# Designing a nanobody against a *Mycobacterium aquaticum* protein

The target is the polyketide cyclase / dehydrase and lipid transport protein of *Mycobacterium aquaticum*.

Target sequence: MIEIGSRKRNLPAPPHVVFHDLVSPRSAGVRSWLHLLDDEVAPDVLERQESGHVVWSSLWPRRVDARITFELRQGGPGGGTDLRWTLTVDEPAPDESLTGHMRKRINTLIHAKLRYTYGQ

Starting nanobody, numbered sequentially along the chain: DVQLQASGGGSVQAGGSLRLSCVASQNISRFYAMGWYRQVPGSQRERVALIAKDIIDYAGSVEGRFTISRDNAKNSIYLQMNNLKPEDSAVYYCRAYGVRSYWGQGTQVTVSS

Predicted complex (target, then binder):
């Protein structure tokens, strides 16, 4: 298992809110922020620790072995959550094009779509 | 720990059929995906079939000839292989994806022309 991407950014919501959104990305009767592409599938939550970390299964049938780990920490004086996502795969790594696509998709879903639900 | 036992390999003439089985030592509902891979000596393992909640996927070389299926009650997945060709000769492995990934032991498939 090898790391092929990681990024840390602040989200303007407390850790327990971010945690709950990550473990229940589709709520019954609520429009989901997790806007998947036609070639993507909904993740399963493989591991969770309240307001600490969440592990998702792959979004990509082409690399079903991918896992996305989210690490959550209380933001500094400005508040919010410092969220780090880490993308891992089994060897061999995908080619550069697929790797770039996978990273971009995580950033879009987390730092655009999810972030948008918190306002600002 | 999870153990996967693949079986059902053997020798068959081209055009024939075989059915592979993979039995897990634990409830397969814990896996978000399972699949079949094959390997020819000197090459990397290649995925031939995948089964998950929302998708079944095949390698182009086997589509229409191979069928993957899942039986949760028997903790098993299967690979029905029809219209076998000599290029299908390989060691076949099952794989399971959960919190960790697991490989089964290989079962040899040999297709003679």
């Amino acid at each position: 298992m090898i790391e092929i991407g990681s990024r840390k950014r602040n989200l303007p919501a407390p850790p327990h809110v971010v945690f709950h959104d990550l473990v229940s990305p589709r709520s019954a009767g609520v429009r989901s922020w997790l806007h998947l592409l036609d070639d993507e599938v909904a993740p399963d939550v493989l591991e969770r620790q309240e307001s600490g970390h969440v592990v998702w299964s792959s979004l990509w049938p082409r690399r079903v072995d991918a896992r996305i780990t989210f690490e959550l920490r209380q933001g500094g004086p400005g508040g919010g959550t410092d969220l780090r996502w880490t993308l891992t795969v089994d060897e061999p790594a995908p080619d550069e094009s697929l790797t770039g696509h996978m990273r971009k998709r995580i950033n879009t879903l987390i730092h655009a779509k999810l972030r948008y639900t918190y306002g600002q | 720990d999870v153990q996967l036992q693949a079986s059902g390999g053997g020798s068959v003439q081209a055009g024939g059929s075989l059915r592979l089985s993979c039995v897990a030592s634990q409830n397969i509902s814990r896996f978000y995906a399972m699949g079949w891979y094959r390997q020819v000596p000197g090459s990397q393992r290649e995925r031939v079939a995948l089964i998950a909640k929302d998708i079944i996927d095949y390698a182009g070389s086997v589509e229409g000839r191979f069928t993957i299926s899942r039986d949760n009650a028997k903790n098993s997945i299967y690979l029905q292989m029809n219209n076998l060709k000599p290029e299908d000769s390989a060691v076949y492995y099952c794989r399971a994806y959960g919190v960790r990934s697991y490989w089964g032991q290989g079962t040899q498939v040999t297709v003679s022309s």

All structures and outcomes here come from computer prediction, and none has been measured in an assay.

## 1. G98N + R100E

Q: What is the predicted binding consequence of G98N + R100E?

A: Decline. In CDR3, N98 keeps glycine's backbone hydrogen bond to target R67, while E100 gives up arginine's faint contact with it. The nanobody shifts, gaining bonds to target D90 and E91 but losing those from its Y32 and R47 to the backbone of target V64 and P61.

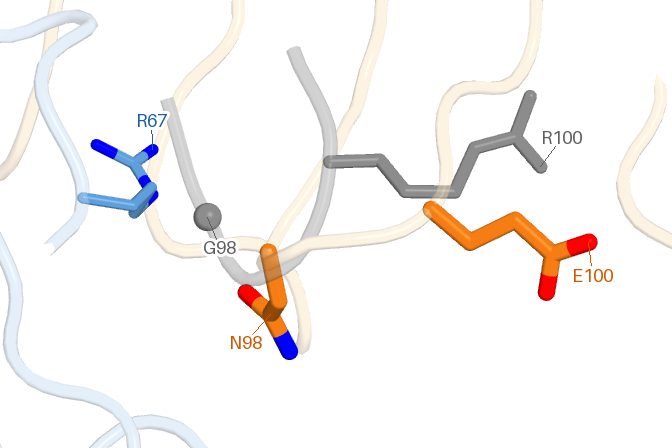
G98N + R100E near target R67, with old side chains gray, new ones orange and target residues blue. These views use one predicted model apiece and draw its polar contacts as dashes; the text goes by what most predictions agree on, which may be fewer bonds.

## 2. Y32I + Y97Q

Q: How does Y32I + Y97Q alter predicted recognition of the target?

A: Recognition worsens sharply, and no reliable pose emerges. Y32 in CDR1 normally rests against target L46, S57 and V64, and Y97 in CDR3 against target V64 and D65. Removing both rings probably strips away too much packing around V64.

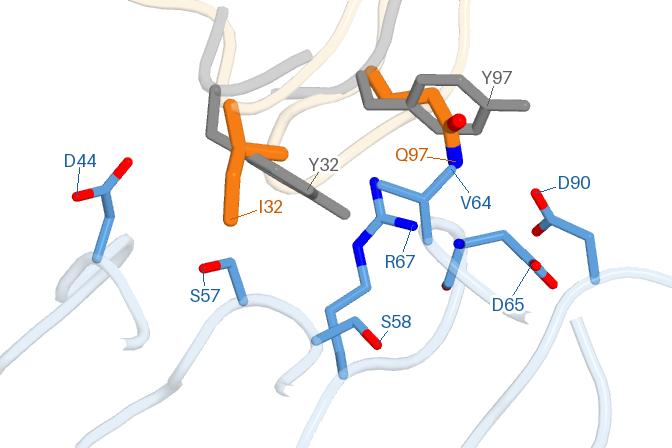
Y32I + Y97Q laid onto the earlier pose, near target S57, V64 and D65.

## 3. Y97F + S101A

Q: Would Y97F + S101A be expected to compromise the nanobody's hold?

A: Yes, severely. F97 preserves the packing against target V64 and D65, but alanine lacks the hydroxyl through which CDR3's S101 bonds to target R67 and D90. The pose moves, and framework R47 loses its bond to target P61.

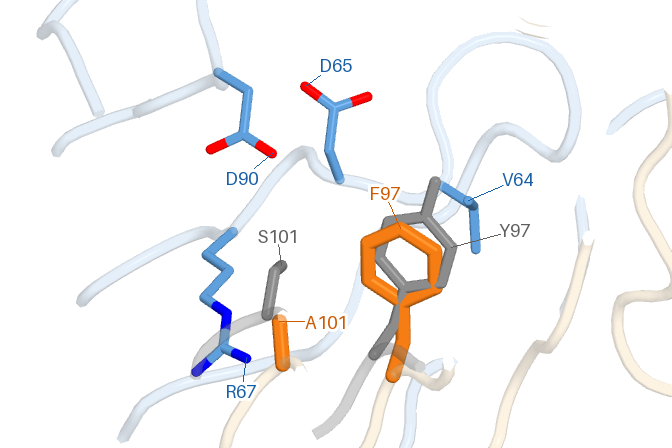
Y97F + S101A with target V64, D65, R67 and D90.

## 4. Y32L + R95T

Q: Does Y32L + R95T tend to improve or spoil modelled binding?

A: It spoils it badly. L32 lies against target D44 and L46 but no longer reaches V64. In CDR3, threonine cannot replace R95's salt bridge to target D90. Bonds from binder R47 to target P61 and binder S101 to target R67 also disappear.

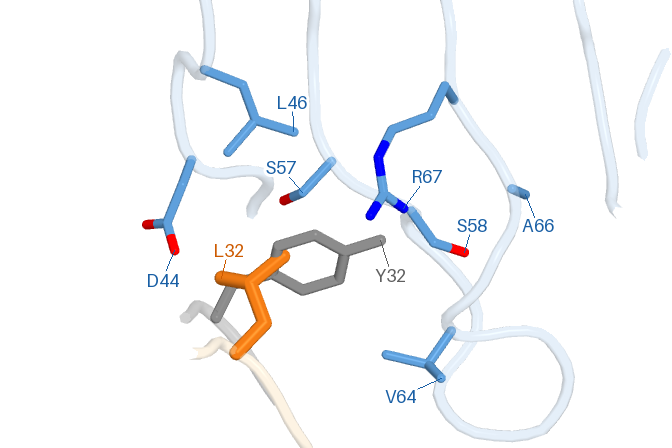
Y32L with target D44, L46, S57 and V64.

## 5. Y32F + L50F

Q: What is the predicted binding consequence of Y32F + L50F?

A: A steep decline. F32 retains tyrosine's packing but has no hydroxyl to bond to the backbone of target V64. In CDR2, F50 meets V64 as leucine does. The missing bond, the extra bulk at 50, or both may be responsible.

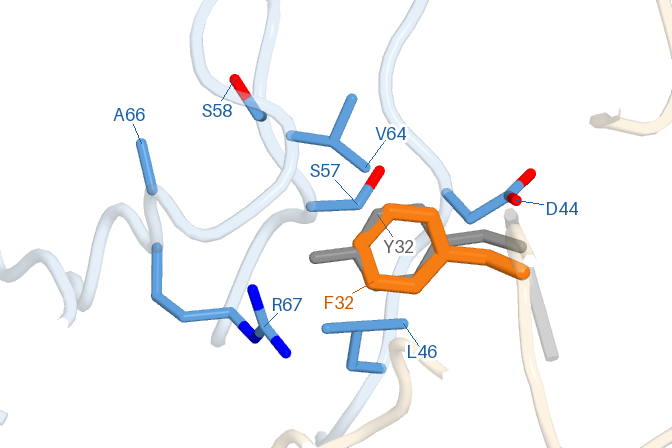
Y32F with target L46, S57, V64 and R67.

## 6. V99E + S101D

Q: How does V99E + S101D change recognition in the model?

A: It becomes much worse, with no dependable placement of the nanobody. CDR3's V99 ordinarily sits against target E47, and S101 bonds to target R67 and D90. Each new acid would face a target acid, so repulsion is a plausible cause.

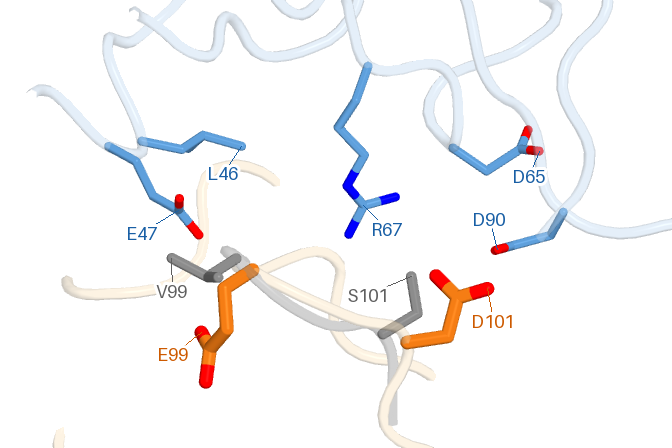
V99E + S101D laid onto the earlier pose, near target E47, R67 and D90.

## 7. R95L + G98S

Q: Is R95L + G98S predicted to loosen the hold on the target?

A: Yes, greatly, and the pose becomes uncertain. Leucine cannot form R95's salt bridge with target D90. Serine may also restrict the loop where G98's backbone bonds to target R67.

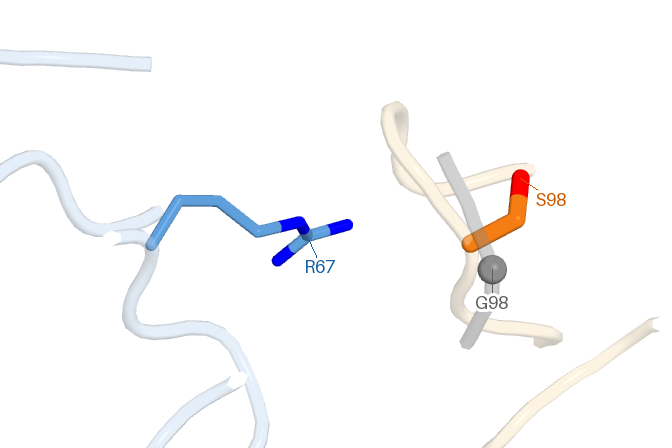
G98S beside target R67.

## 8. S29N + S101A

Q: Does S29N + S101A help or harm predicted binding?

A: It harms it. Position 29 in CDR1 makes no lasting contact with either side chain. That points to A101 losing serine's bonds to target R67 and D90, which a new bond from binder Y32 to R67 apparently cannot offset.

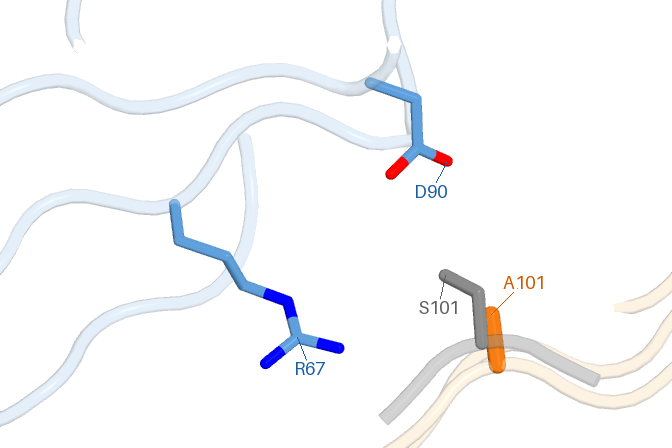
S101A with target R67 and D90.

## 9. D54N + G98P

Q: Briefly, what is the computed binding consequence of D54N + G98P?

A: A large decline. Position 54 in CDR2 has no stable contact before or after. P98 keeps the backbone bond to target R67, but binder S101 loses its own bond there, perhaps because proline constrains CDR3.

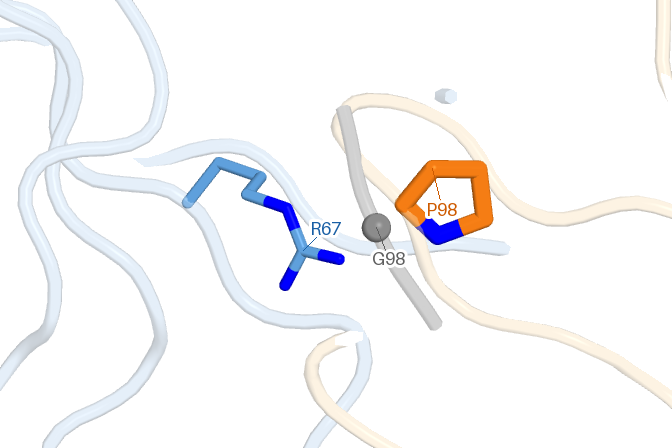
G98P beside target R67.

## 10. A52L + I55L

Q: How does A52L + I55L affect predicted recognition?

A: Recognition improves, and this variant becomes the best design so far. In CDR2, L52 reaches target V41, where alanine makes no steady contact, and L55 preserves the packing against target P61. The added hydrophobic contact probably helps. Binder Y32 also gains a bond to target R67, while S101 loses its bond to target D90.

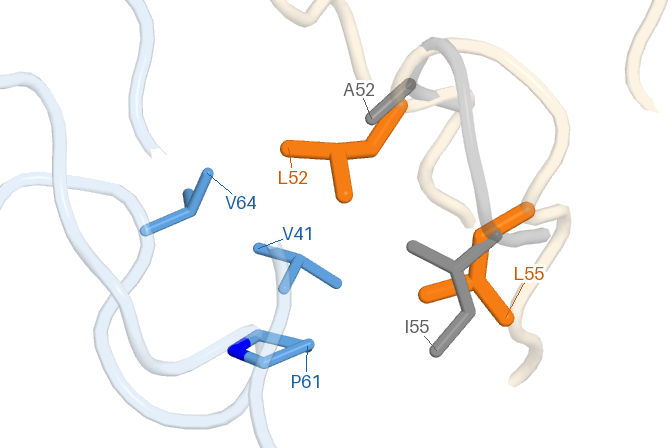
A52L + I55L with target V41, P61 and V64.

## 11. K53N + Y97F

Q: Would K53N + Y97F likely compromise the modelled hold?

A: No, it is predicted to tighten, and both mutations are carried forward. In CDR2, K53's salt bridge to target D44 and bond to the backbone of target A42 give way to a hydrogen bond from N53 to D44. F97 still covers target V64 and D65, and binder S101 regains target D90. Y97F is evidently tolerable here, which casts suspicion on S101A in variant 3.

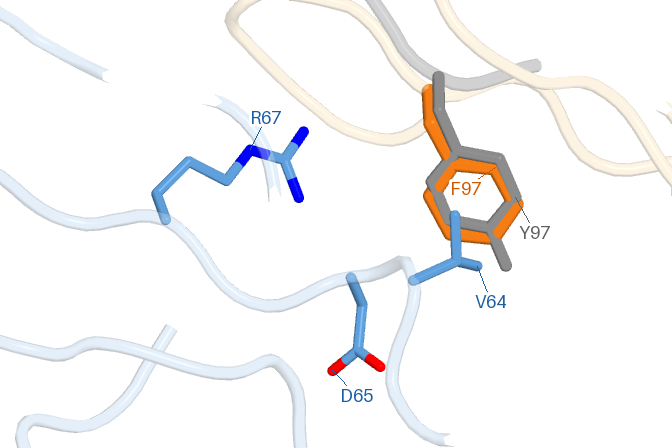
Y97F with target V64, D65 and R67.

## 12. L55H + S101W

Q: Does L55H + S101W tend to improve or spoil predicted binding?

A: It spoils it severely compared with variant 11, leaving no trustworthy pose. Histidine puts a polar ring where leucine meets target P61. Tryptophan may be too large for serine's place between target R67 and D90.

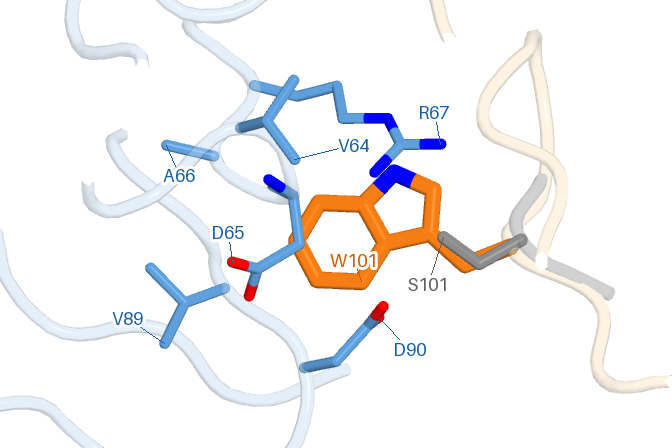
L55H + S101W laid onto the earlier pose, shown at position 101 near target D65, R67 and D90.

## 13. N53K + S101A

Q: What binding consequence is predicted for N53K + S101A?

A: A sharp decline. K53 restores the salt bridge to target D44, but A101 again forfeits the bonds to target R67 and D90. Every variant with S101A fares worse, suggesting that the hydroxyl matters.

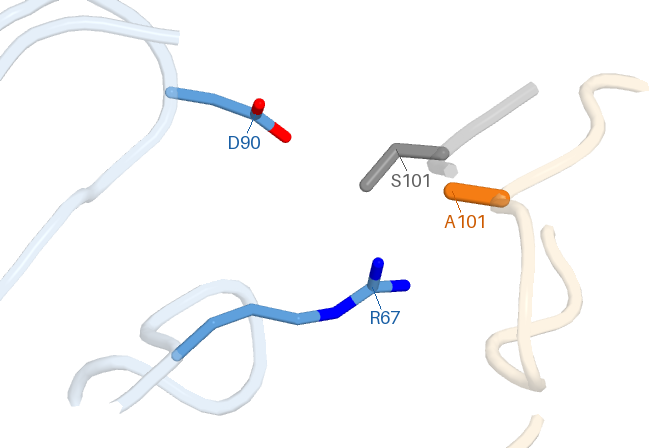
S101A beside target R67 and D90.

## 14. N53K + G98T

Q: How does N53K + G98T alter computed recognition?

A: It worsens greatly. This time K53 fails to engage target D44. T98 keeps its backbone bond to target R67, and binder V99 and R100 add theirs. However, binder R47, L52 and S101 lose hold of target P61, V41 and R67, respectively. The branched threonine may disturb how CDR3 sits.

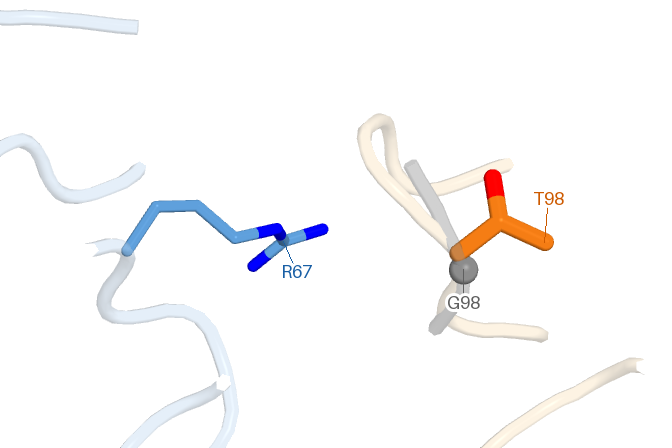
G98T beside target R67.

## 15. D57L + V99L

Q: Is D57L + V99L expected to weaken the nanobody's hold?

A: No, it is expected to strengthen it, making this the best design so far. L99 stays against target E47 and trades target L46 for V55, perhaps through its longer reach. In CDR2, L57 grazes target P61, where aspartate has no steady contact. Binder L55 leaves P61, but L52 gains target V64 and R100's backbone bonds to target R67.

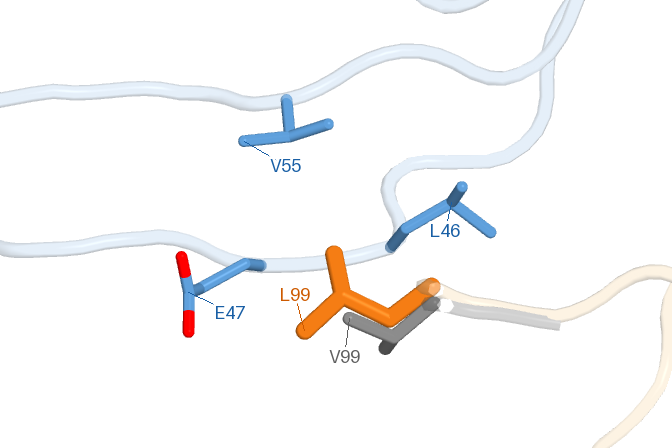
V99L with target L46, E47 and V55.

## 16. L52W + S101M

Q: Does L52W + S101M improve or spoil binding in the prediction?

A: It spoils it badly relative to variant 15. W52 adds target S58 and W60 to leucine's contacts, while M101 replaces serine's hydrogen bonds with packing against target M1, D65 and D90. Binder L50 loses target V64, and L99 loses target E47 and V55. The larger side chains may pry their neighbours away.

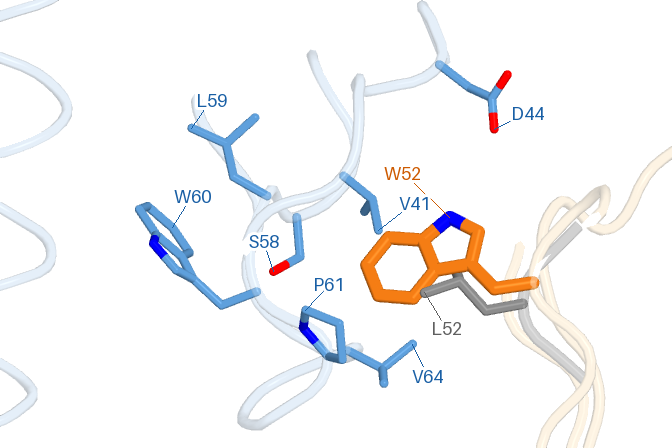
L52W with target V41, S58, W60, P61 and V64.

## 17. L55F + R95E

Q: What is the predicted consequence of L55F + R95E for binding?

A: Decline. Position 55 merely swaps a light touch on target V41 for one on P61. The likelier cause is E95, which replaces the salt bridge to target D90 with a like charge close by.

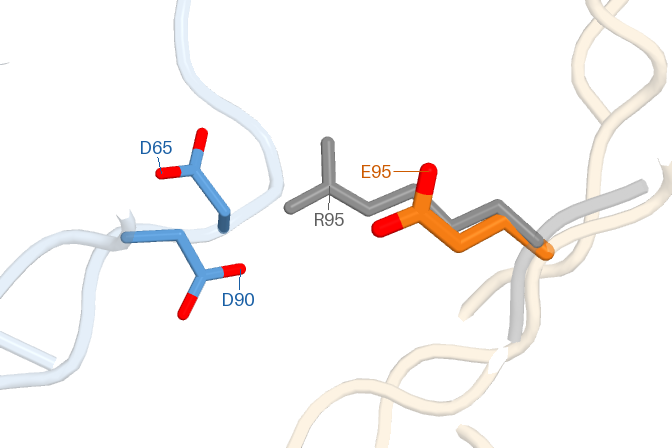
R95E with target D65 and D90.

## What this target wants from a binder

The best design overall is variant 15, carrying A52L + K53N + I55L + D57L + Y97F + V99L. Its modelled interface is confident, and it is predicted to bind far better than the start.

Final sequence: DVQLQASGGGSVQAGGSLRLSCVASQNISRFYAMGWYRQVPGSQRERVALILNDLILYAGSVEGRFTISRDNAKNSIYLQMNNLKPEDSAVYYCRAFGLRSYWGQGTQVTVSS

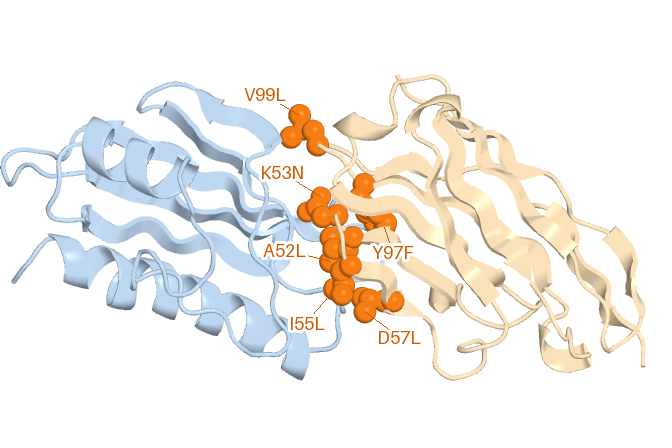
The final complex, with the target pale blue, the nanobody pale orange and changed side chains as orange spheres.

All mutations come in pairs, so individual preferences are inferences. Around target V41, P61 and V64, the predictions favor moderately sized hydrophobic side chains, namely the binder's L50 and L52, flanked by aromatic rings at 32 and 97. Y32 supplies a hydroxyl for the backbone of target V64, whereas phenylalanine suffices at 97. Binder L99 suits target E47 and V55.

For polar contacts, the predictions favor binder R95 opposite target D90, a small hydroxyl at 101 between target R67 and D90, and N53 beside target D44. They also favor keeping G98, whose backbone bonds to target R67, and framework R47, which bonds to the backbone of target P61.

The predictions disfavor acids facing target E47 or D90, any of the tested replacements for binder Y32, R95, G98 or S101, and extra bulk at 50 or 52.